# Mutating an antibody Fv against an F5/8 type C domain-containing protein

The target is an F5/8 type C domain-containing protein from a Bacteroidota bacterium, and the binder is an antibody Fv with a heavy chain (HC) and a light chain (LC). All structures and mutational effects described here are computed, not measured.

Target sequence: MKKIFLPLIFISIFFYSCSEKIIFPDNPYLDELEEFNSLSGFNAILIDDTASVNSAKRFQGHGDYPGVDDWFAVEINYGMVVLGGLPGQSAFYSIIKTYENSGGNKERYWKLLQVKPHPVFGYRPTLGVYQNNQKIRVAISKTLANSEYGEGGGWQLYISNYTTSLNRFAEISLSDTLVNKSIFKK

Starting design: VH: QVQLVESGPALVKPTQTLTLTCSFSGFSLSKSYVRISWIRQPPGKALEWLALIWGFGLKVYSSSLKTRLTISKDTSKSQVVLTMTNMDPVDTATYYCARHIFTNTKPGDGMELWGRGTLVTVSS VL: QPVLTQPPSASGTPGQRVTISCSGSSSNFGNLIISWYQQVPGTAPKLLIYGDDERPSGVPDRFSGSKSATSASLAISGLQSEDEADYYCAAVEIKVRTTWVFGGGTKLTVL

Structure prediction before any mutation:
């Protein structure tokens, strides 16, 4: 019984060695995942989840959002902090780094996400702060396909089960002026 | 070697403003998920939580003291600063800073690493 | 803001098991995340238990935590003389993670 674990340890090492011996192009999103993990400070894992990707794409390619971003699926363990505009009403979220890159500025934040402003009320002035309470499967993409709404480059997450998987624990007010000097300091 | 050290000790007169600095090493506030709290303990009495700041800048204050407290950070100096206005003799206490534990396997929280504490005395 | 109530004192003899309770006045006690701290007089508190029942690295397994819908407990088995200290529970609400509260503390005497 205990010597079976020795083969398991050996098999684990052997599997890694065999995998590294033949290196083919893996999933085309490996570089994008590394960028996302570096920016989010989290270790999301690539998964094959066509349903999540297709669900996110349904909101694009027509109407106000004619471009379709390059979505891919990941799995996220407990404890990631995500930011949303409408508490409990939206499946779309972003990461803390988007807020930091905006300097906490309302217009800059939403332009990093290429979000159309309301024609009368403009951009939403607040963000809900959420944390996932369970492992989740999500679609993510960098926002680039609808450049009329801003420079983009921010990361978006489509979290289909947001009503049960996220707990809201804070709110952030976005400002009309750039107040975050830390962006310039690095 | 992870360490937190509070400034002081301090002697403060009633009505004055207290400023305490928590200086730390072995970790960085540039990690958005890092959290630092301030806690105080009057002589012979229970611990009382005062305020918390996240590495990304979210601030949380004790409900009863929030009008007197300001917490801030300086990431480049590895410092967190607490300011408390209108000090009174009842505010005499040892003040601690502490770093919260990080976990991503299930809901969990706690103040994992504590400074040694600093005595703040408020008297005329 | 919840109030956490602990007995002001507890005692035991070496080798025994002692439990220290932490109860709340709030109907939402089950929604709290509980942590436990040991404080030897003249020193800073030390985290014993976080997330209701988890031990950080370096804390002996004779310390254990549990939580029910209305209360939490710290158990110390195999009591040792160096366990003589003050013990605090603390709480934060799991869903909002805003404010923290400490219990009043329990002075443990090892007889």
């Amino acid at each position: 019984m205990k010597k079976i674990f020795l083969p398991l340890i050996f098999i684990s090492i052997f599997f890694y060695s065999c995998s590294e011996k033949i290196i083919f192009p893996d999933n085309p999103y490996l570089d994008e995942l590394e960028e996302f993990n570096s920016l989010s400070g989290f270790n999301a894992i690539l998964i094959d989840d066509t349903a999540s990707v297709n669900s996110a794409k349904r909101f694009q390619g027509h109407g106000d959002y004619p471009g379709v971003d390059d979505w891919f699926a990941v799995e996220i363990n407990y404890g990631m902090v995500v930011l949303g505009g409408l508490p409990g009403q939206s499946a779309f979220y972003s990461i803390i780094k988007t807020y930091e890159n905006s300097g906490g500025n309302k217009e800059r934040y939403w332009k990093l996400l290429q979000v159309k402003p309301h024609p009368v009320f403009g951009y939403r002035p607040t963000l809900g702060v959420y944390q996932n309470n369970q492992k989740i499967r999500v679609a993510i993409s960098k926002t680039l396909a609808n450049s009329e709404y801003g420079e983009g480059g921010g990361w978006q997450l489509y979290i289909s089960n947001y009503t049960t998987s996220l707990n809201r624990f804070a709110e952030i007010s976005l400002s009309d002026t750039l107040v975050n000097k830390s962006i310039f300091k690095k | 070697q992870v360490q937190l050290v509070e400034s002081g000790p301090a002697l403060v007169k009633p009505t004055q403003t207290l400023t305490l600095t928590c200086s730390f090493s072995g970790f960085s506030l540039s990690k958005s998920y890092v959290r630092i709290s301030w806690i105080r303990q009057p002589p012979g009495k229970a611990l009382e939580w005062l305020a918390l700041i996240w590495g990304f800048g979210l601030k949380v204050y004790s409900s009863s003291l929030k009008t007197r407290l300001t917490i801030s950070k300086d990431t480049s100096k590895s410092q967190v600063v607490l300011t408390m206005t209108n000090m009174d003799p009842v505010d005499t206490a040892t003040y601690y800073c502490a770093r919260h534990i990080f976990t991503n396997t299930k809901p969990g929280d706690g103040m994992e690493l504590w400074g040694r504490g600093t005595l703040v005395t408020v008297s005329s | 803001q919840p109030v956490l109530t602990q007995p002001p004192s507890a005692s035991g003899t070496p080798g025994q098991r002692v439990t220290i309770s932490c109860s709340g006045s709030s109907s939402n006690f089950g929604n709290l995340i509980i942590s436990w701290y040991q404080q030897v007089p003249g020193t800073a508190p030390k985290l014993l238990i976080y997330g209701d029942d988890e031990r950080p690295s370096g804390v002996p397994d004779r310390f254990s935590g549990s939580k029910s819908a209305t209360s939490a407990s710290l158990a110390i088995s195999g009591l040792q003389s160096e366990d003589e200290a003050d013990y605090y529970c603390a709480a934060v609400e799991i869903k909002v993670r805003t404010t923290w509260v400490f219990g009043g503390g329990t002075k443990l005497t090892v007889l």

Residues are numbered sequentially along each chain. The heavy chain makes most of the starting interface. In CDR-H1, HC Tyr33 lies against target Met80, Val81 and Ile96 and hydrogen-bonds to the Val81 backbone, while HC Ser32 also meets Ile96. In CDR-H2, HC Trp54 covers target Val81 and Phe169, HC Phe56 rests on Ile96, and HC Leu58 on Phe169 and Ala170. In CDR-H3, HC Asn104 and Pro107 engage the target loops bearing Phe42 and Tyr78. LC Lys95 reaches target Asn167.

## HC tyrosine 33 to serine, threonine 105 to valine and lysine 106 to glycine

The predicted outcome of these three mutations is a large loss of affinity, with no reliable placement of the binder. HC Thr105 and Lys106 only graze target Tyr78, whereas HC Tyr33 has several nonpolar partners and a hydrogen bond. Losing its ring is the likeliest cause, although the effects cannot be separated.

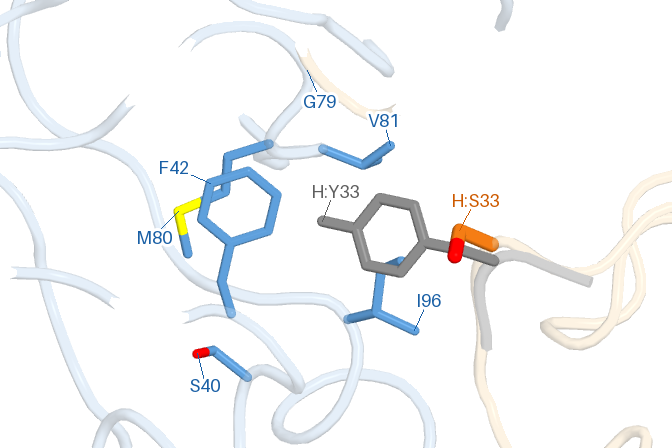
HC tyrosine 33 (gray) to serine (orange), overlaid on the earlier pose, with target residues including Met80, Val81 and Ile96 in blue. In every panel, a dashed line is a polar contact in that particular model; some don't hold up in repeat predictions, and the text doesn't count them.

## HC phenylalanine 102 to serine

This mutant is dropped, as it is predicted to bind far worse. HC Phe102 merely brushes target Phe42, yet with serine the complex cannot be modelled convincingly. So slight a contact does not explain the loss.

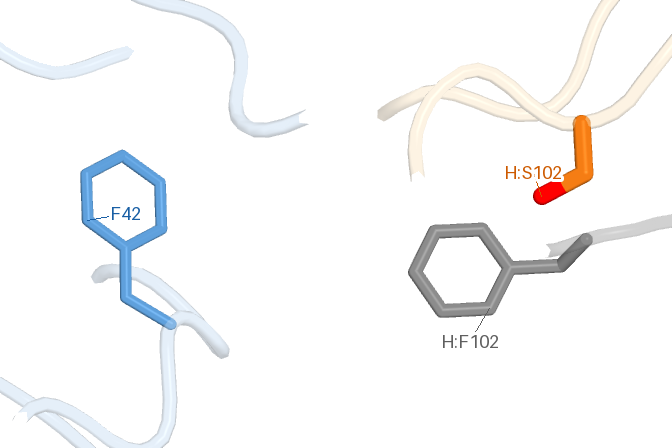
HC phenylalanine 102 to serine, with target Phe42.

## HC lysine 31 to aspartate

Judged against the starting design, this mutation confers improved predicted binding and is carried forward. Neither side chain touches the target consistently, so contacts offer no explanation. The charge reversal may act indirectly on CDR-H1.

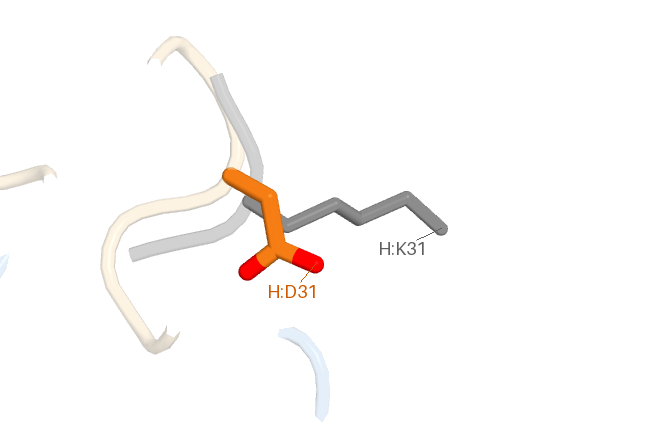
HC lysine 31 to aspartate, with no target residue near enough to draw.

## HC tyrosine 33 to isoleucine, phenylalanine 56 to valine and asparagine 104 to valine

With these mutations, the complex is predicted to form much less readily, and its arrangement becomes uncertain. In the best design so far, HC Tyr33 contacts target Phe42, Val81 and Ile96, HC Phe56 lies along the helix at Ile96, Tyr99 and Glu100, and HC Asn104 makes only glancing contacts. Short, branched side chains probably cannot replace the two rings, but no mutation can be blamed individually.

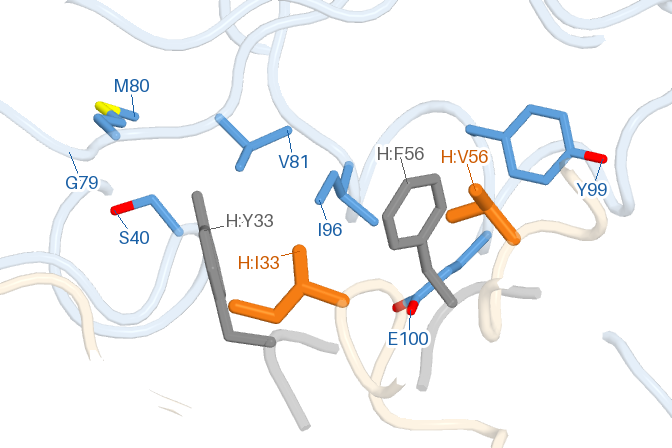
HC tyrosine 33 to isoleucine and phenylalanine 56 to valine, with target Val81, Ile96, Tyr99 and Glu100.

## HC leucine 58 to aspartate

In silico, this mutation should lower affinity sharply. HC Leu58 rests on target Ala170, and the mutant finds no dependable binding position. Burying a carboxylate against a nonpolar strand would strip away its water without supplying a partner, a plausible reason for the loss.

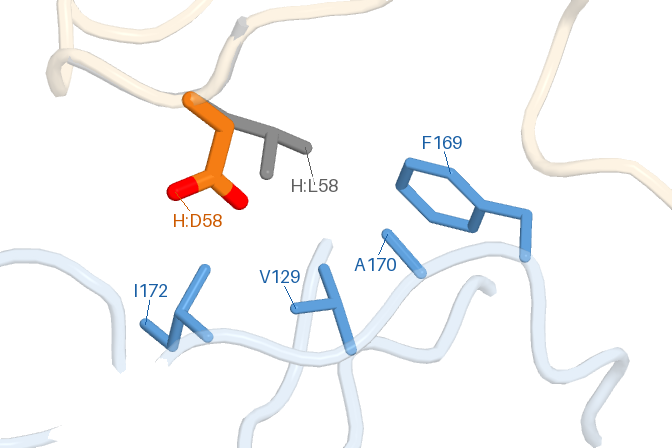
HC leucine 58 to aspartate, overlaid on the earlier pose, with target Val129, Phe169 and Ala170.

## HC phenylalanine 56 to arginine

The prediction for this mutant is a large loss of affinity. The ring's contacts with target Ile96, Tyr99 and Glu100 give way to an unresolved interface. Although arginine could in principle pair with Glu100, this stretch of helix appears to prefer a nonpolar partner.

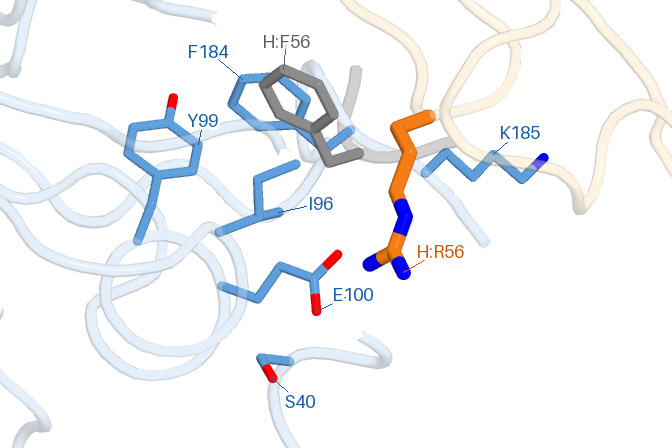
HC phenylalanine 56 to arginine, with target Ile96, Tyr99 and Glu100.

## HC valine 60 to phenylalanine

This mutant is kept, as it is predicted to bind better. HC Val60 makes no lasting contact, but phenylalanine reaches target Ala170. The longer side chain probably extends the hydrophobic surface of CDR-H2, outweighing a lost contact between LC Arg97 and target Phe169.

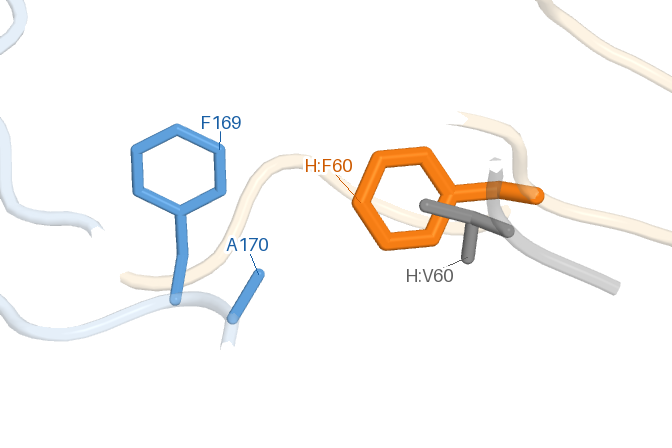
HC valine 60 to phenylalanine, with target Phe169 and Ala170.

## HC tryptophan 54 to leucine

Compared with the best design so far, this mutation greatly diminishes predicted binding. HC Trp54 spans target Val81 and Phe169, whereas leucine yields no trustworthy model of the complex. Leucine is also hydrophobic, so the size and flat shape of the indole are probably what matter.

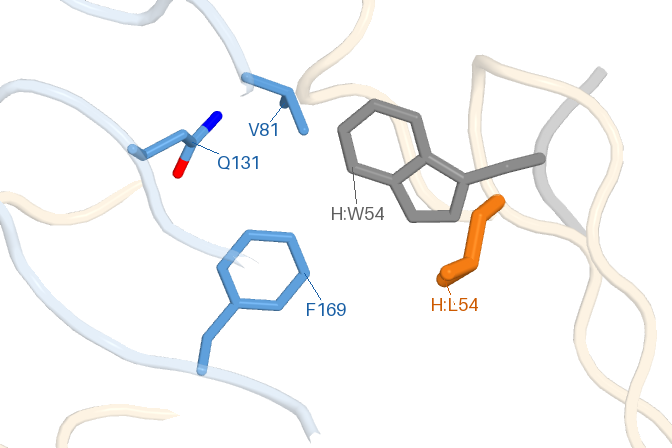
HC tryptophan 54 to leucine, with target Val81, Gln131 and Phe169.

## LC arginine 97 to glutamine

After this mutation, the complex is predicted to form about as readily, and the change is not kept. LC Arg97, in CDR-L3, hydrogen-bonds to target Tyr78 and Gln131, while glutamine makes no consistent contact. These bonds seem to add little, perhaps because water can satisfy the same groups.

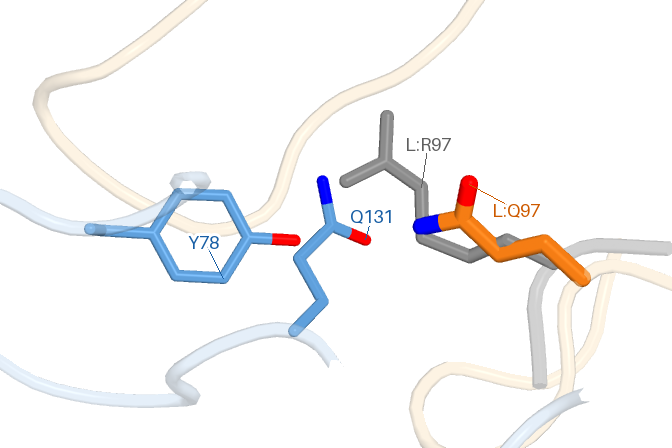
LC arginine 97 to glutamine, with target Tyr78 and Gln131.

## HC tyrosine 33 to tryptophan, tryptophan 54 to leucine and leucine 58 to isoleucine

By computation, this combination should lower affinity greatly, and no credible pose emerges. The original residues together cover target Phe42, Val81, Ile96, Phe169 and Ala170. HC Leu54 alone already gives such a loss, so the result says little about the other two mutations.

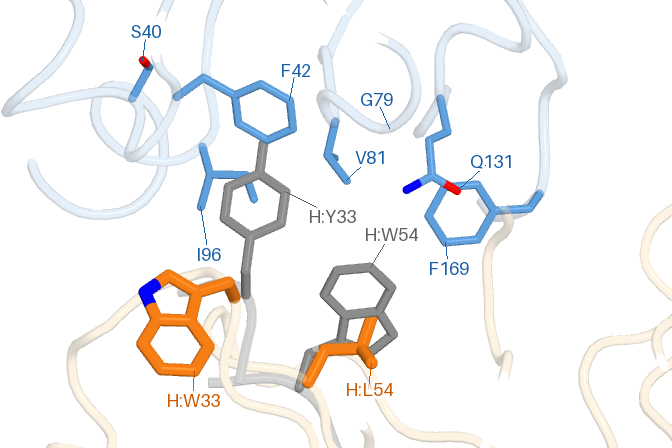
HC tyrosine 33 to tryptophan and tryptophan 54 to leucine, overlaid on the earlier pose, with target Phe42, Val81, Ile96 and Phe169.

## HC phenylalanine 56 to tyrosine

The predicted result is a large drop in affinity. Tyrosine retains target Ile96 but loses Tyr99 and Glu100. HC Tyr33 also slips off Ile96, while HC Asn104 gains contact with target Asn77. One added hydroxyl seems enough to shift the interface, suggesting a snug site that tolerates polar groups poorly.

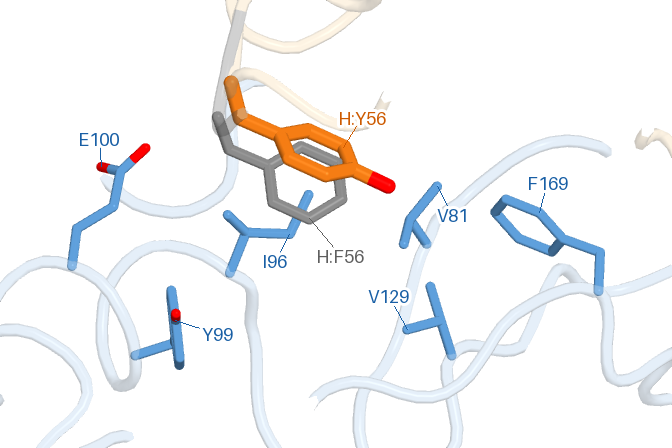
HC phenylalanine 56 to tyrosine, with target Ile96, Tyr99 and Glu100.

## LC valine 96 to threonine

This mutant brings neither gain nor loss in predicted binding and is set aside. LC Val96 skims target Arg168 and Phe169, and threonine settles against Phe169. The two side chains have nearly the same shape, which may be why the exchange matters little.

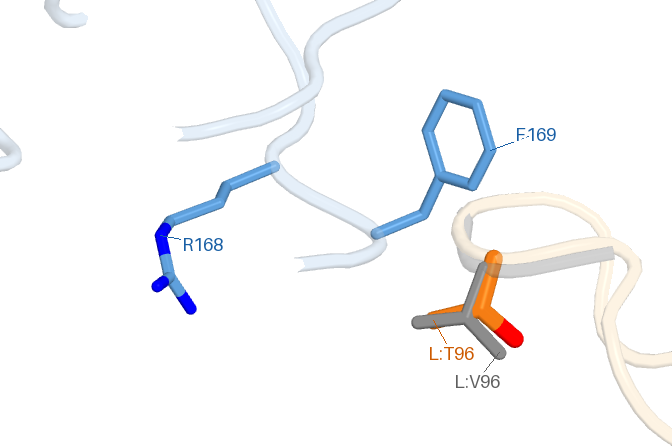
LC valine 96 to threonine, with target Arg168 and Phe169.

## LC valine 96 to threonine, arginine 97 to glutamine and threonine 99 to proline

Judged against the best design so far, these mutations improve predicted binding, and all three are carried forward. LC Gln97 gives up arginine's bond to target Tyr78 but hydrogen-bonds to Gln131 and lies against Phe169, which LC Thr96 only grazes. Elsewhere, HC Leu58 gains contact with target Phe184.

LC position 99 has no stable contact before or after. Since the other two mutations are individually neutral, proline may help by restraining CDR-L3, but it is not tested alone and the gain belongs to the combination.

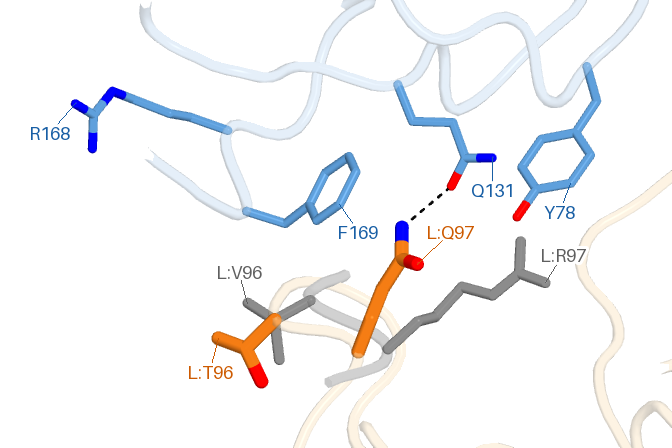
LC arginine 97 to glutamine and valine 96 to threonine, with target Tyr78, Gln131, Arg168 and Phe169.

## HC phenylalanine 56 to glutamate, phenylalanine 60 to tyrosine and asparagine 104 to valine

Upon these mutations, the modelled complex forms far less readily and has no well-defined pose. Beforehand, HC Phe56 lies on the target helix, HC Phe60 on target Phe169 and HC Asn104 on target Phe42. A negative charge near target Glu100 is the chief suspect, given the sensitivity of HC position 56, but the other changes may contribute.

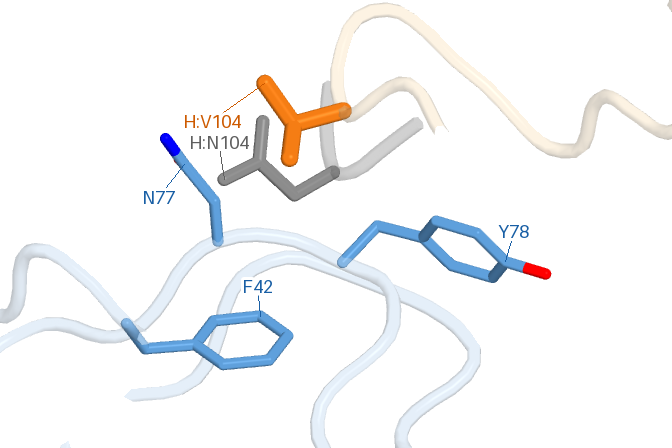
HC asparagine 104 to valine, overlaid on the earlier pose, with target Phe42, Asn77 and Tyr78.

## HC glycine 57 to tyrosine

In silico, this mutation should weaken binding markedly. HC Gly57 lightly touches target Ser182 and Phe184, and tyrosine finds no steady partner. HC Leu58 loses target Ala170 and Phe184, HC Tyr33 trades target Ile96 for Gly41, and HC Asn104 picks up target Asn77. The CDR-H2 turn may need glycine's small size or backbone freedom.

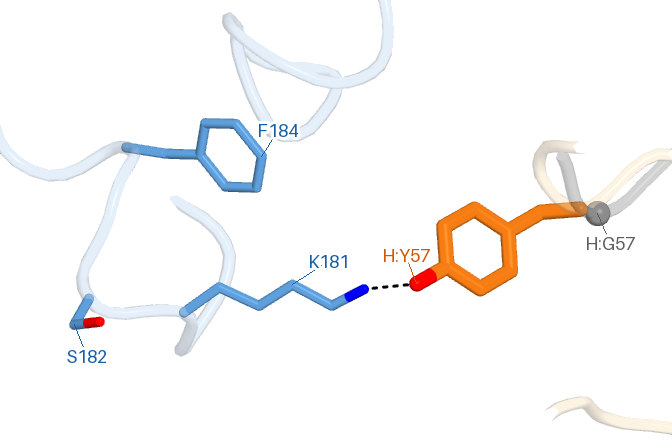
HC glycine 57 to tyrosine, with target Lys181, Ser182 and Phe184.

## HC phenylalanine 102 to asparagine

The predicted outcome is essentially unchanged affinity, so phenylalanine stays. Both this position and HC Asn104 lose contact with target Phe42, and HC Leu58 loses target Phe184. The ring thus appears dispensable in this design. Contacts do not explain why serine fares so much worse, though it is tested in an earlier background.

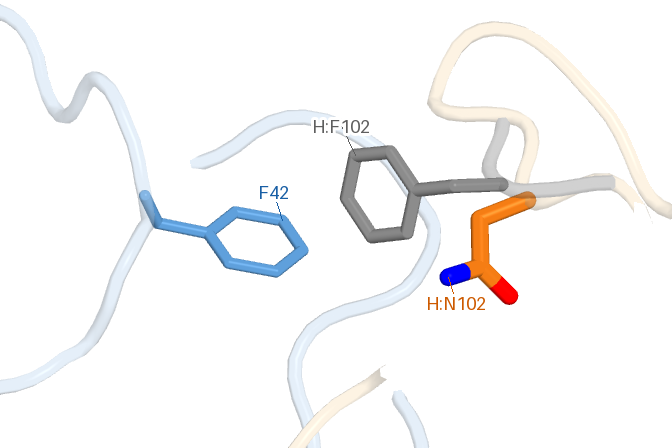
HC phenylalanine 102 to asparagine, with target Phe42.

## HC tyrosine 33 to tryptophan

This mutant is predicted to bind far worse and is discarded. Tryptophan still meets target Phe42, Met80 and Val81, but it loses Ile96 and hydrogen-bonds to the backbone of Ser40 instead of Val81. HC Phe102 and Asn104 also leave Phe42. The larger ring probably cannot reproduce tyrosine's pairing of close fit with a well-placed hydroxyl.

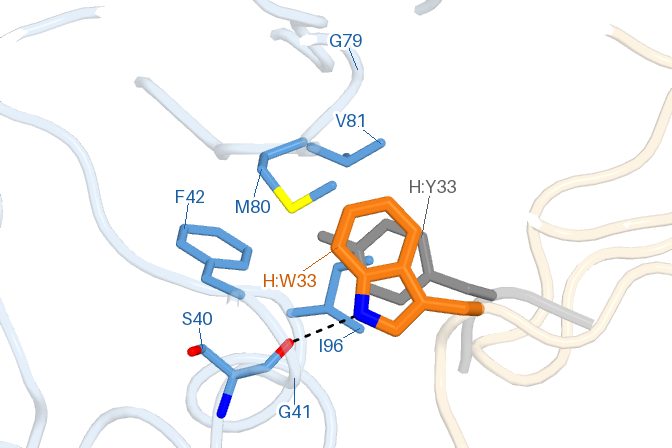
HC tyrosine 33 to tryptophan, with target Ser40, Phe42, Met80, Val81 and Ile96.

## The resulting design

The best design overall carries HC Asp31 and Phe60 with LC Thr96, Gln97 and Pro99. It is predicted to bind far better than the starting design, through a confidently modelled interface. Further contacts include a hydrogen bond from HC Ser32 to target Glu100 and HC Tyr61 resting against target Lys186.

Final sequence: VH: QVQLVESGPALVKPTQTLTLTCSFSGFSLSDSYVRISWIRQPPGKALEWLALIWGFGLKFYSSSLKTRLTISKDTSKSQVVLTMTNMDPVDTATYYCARHIFTNTKPGDGMELWGRGTLVTVSS VL: QPVLTQPPSASGTPGQRVTISCSGSSSNFGNLIISWYQQVPGTAPKLLIYGDDERPSGVPDRFSGSKSATSASLAISGLQSEDEADYYCAAVEIKTQTPWVFGGGTKLTVL

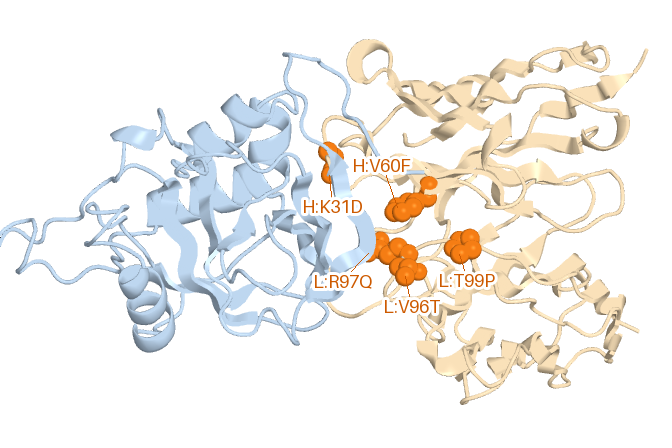
The whole final complex, with the target pale blue, the binder pale orange and the mutated side chains as orange spheres.

## What this target wants from a binder

The predictions favor closely fitted aromatic and nonpolar side chains over target Val81, Ile96 and Phe169. HC position 33 is best served by tyrosine, bonded to the Val81 backbone, and HC position 54 by tryptophan, spanning Val81 and Phe169. The target helix prefers phenylalanine at HC position 56, followed by glycine at 57. Leucine at HC position 58 and phenylalanine at 60 extend coverage around target Phe169 and Ala170.

At the margins, the predictions favor aspartate at HC position 31 and, as a set, LC Thr96, Gln97 and Pro99. They argue against charge at HC positions 56 and 58, bulk at 57, a smaller side chain at 54 and serine at 102. Even exchanging one aromatic ring for another, at HC position 33 or 56, is predicted to cost much affinity.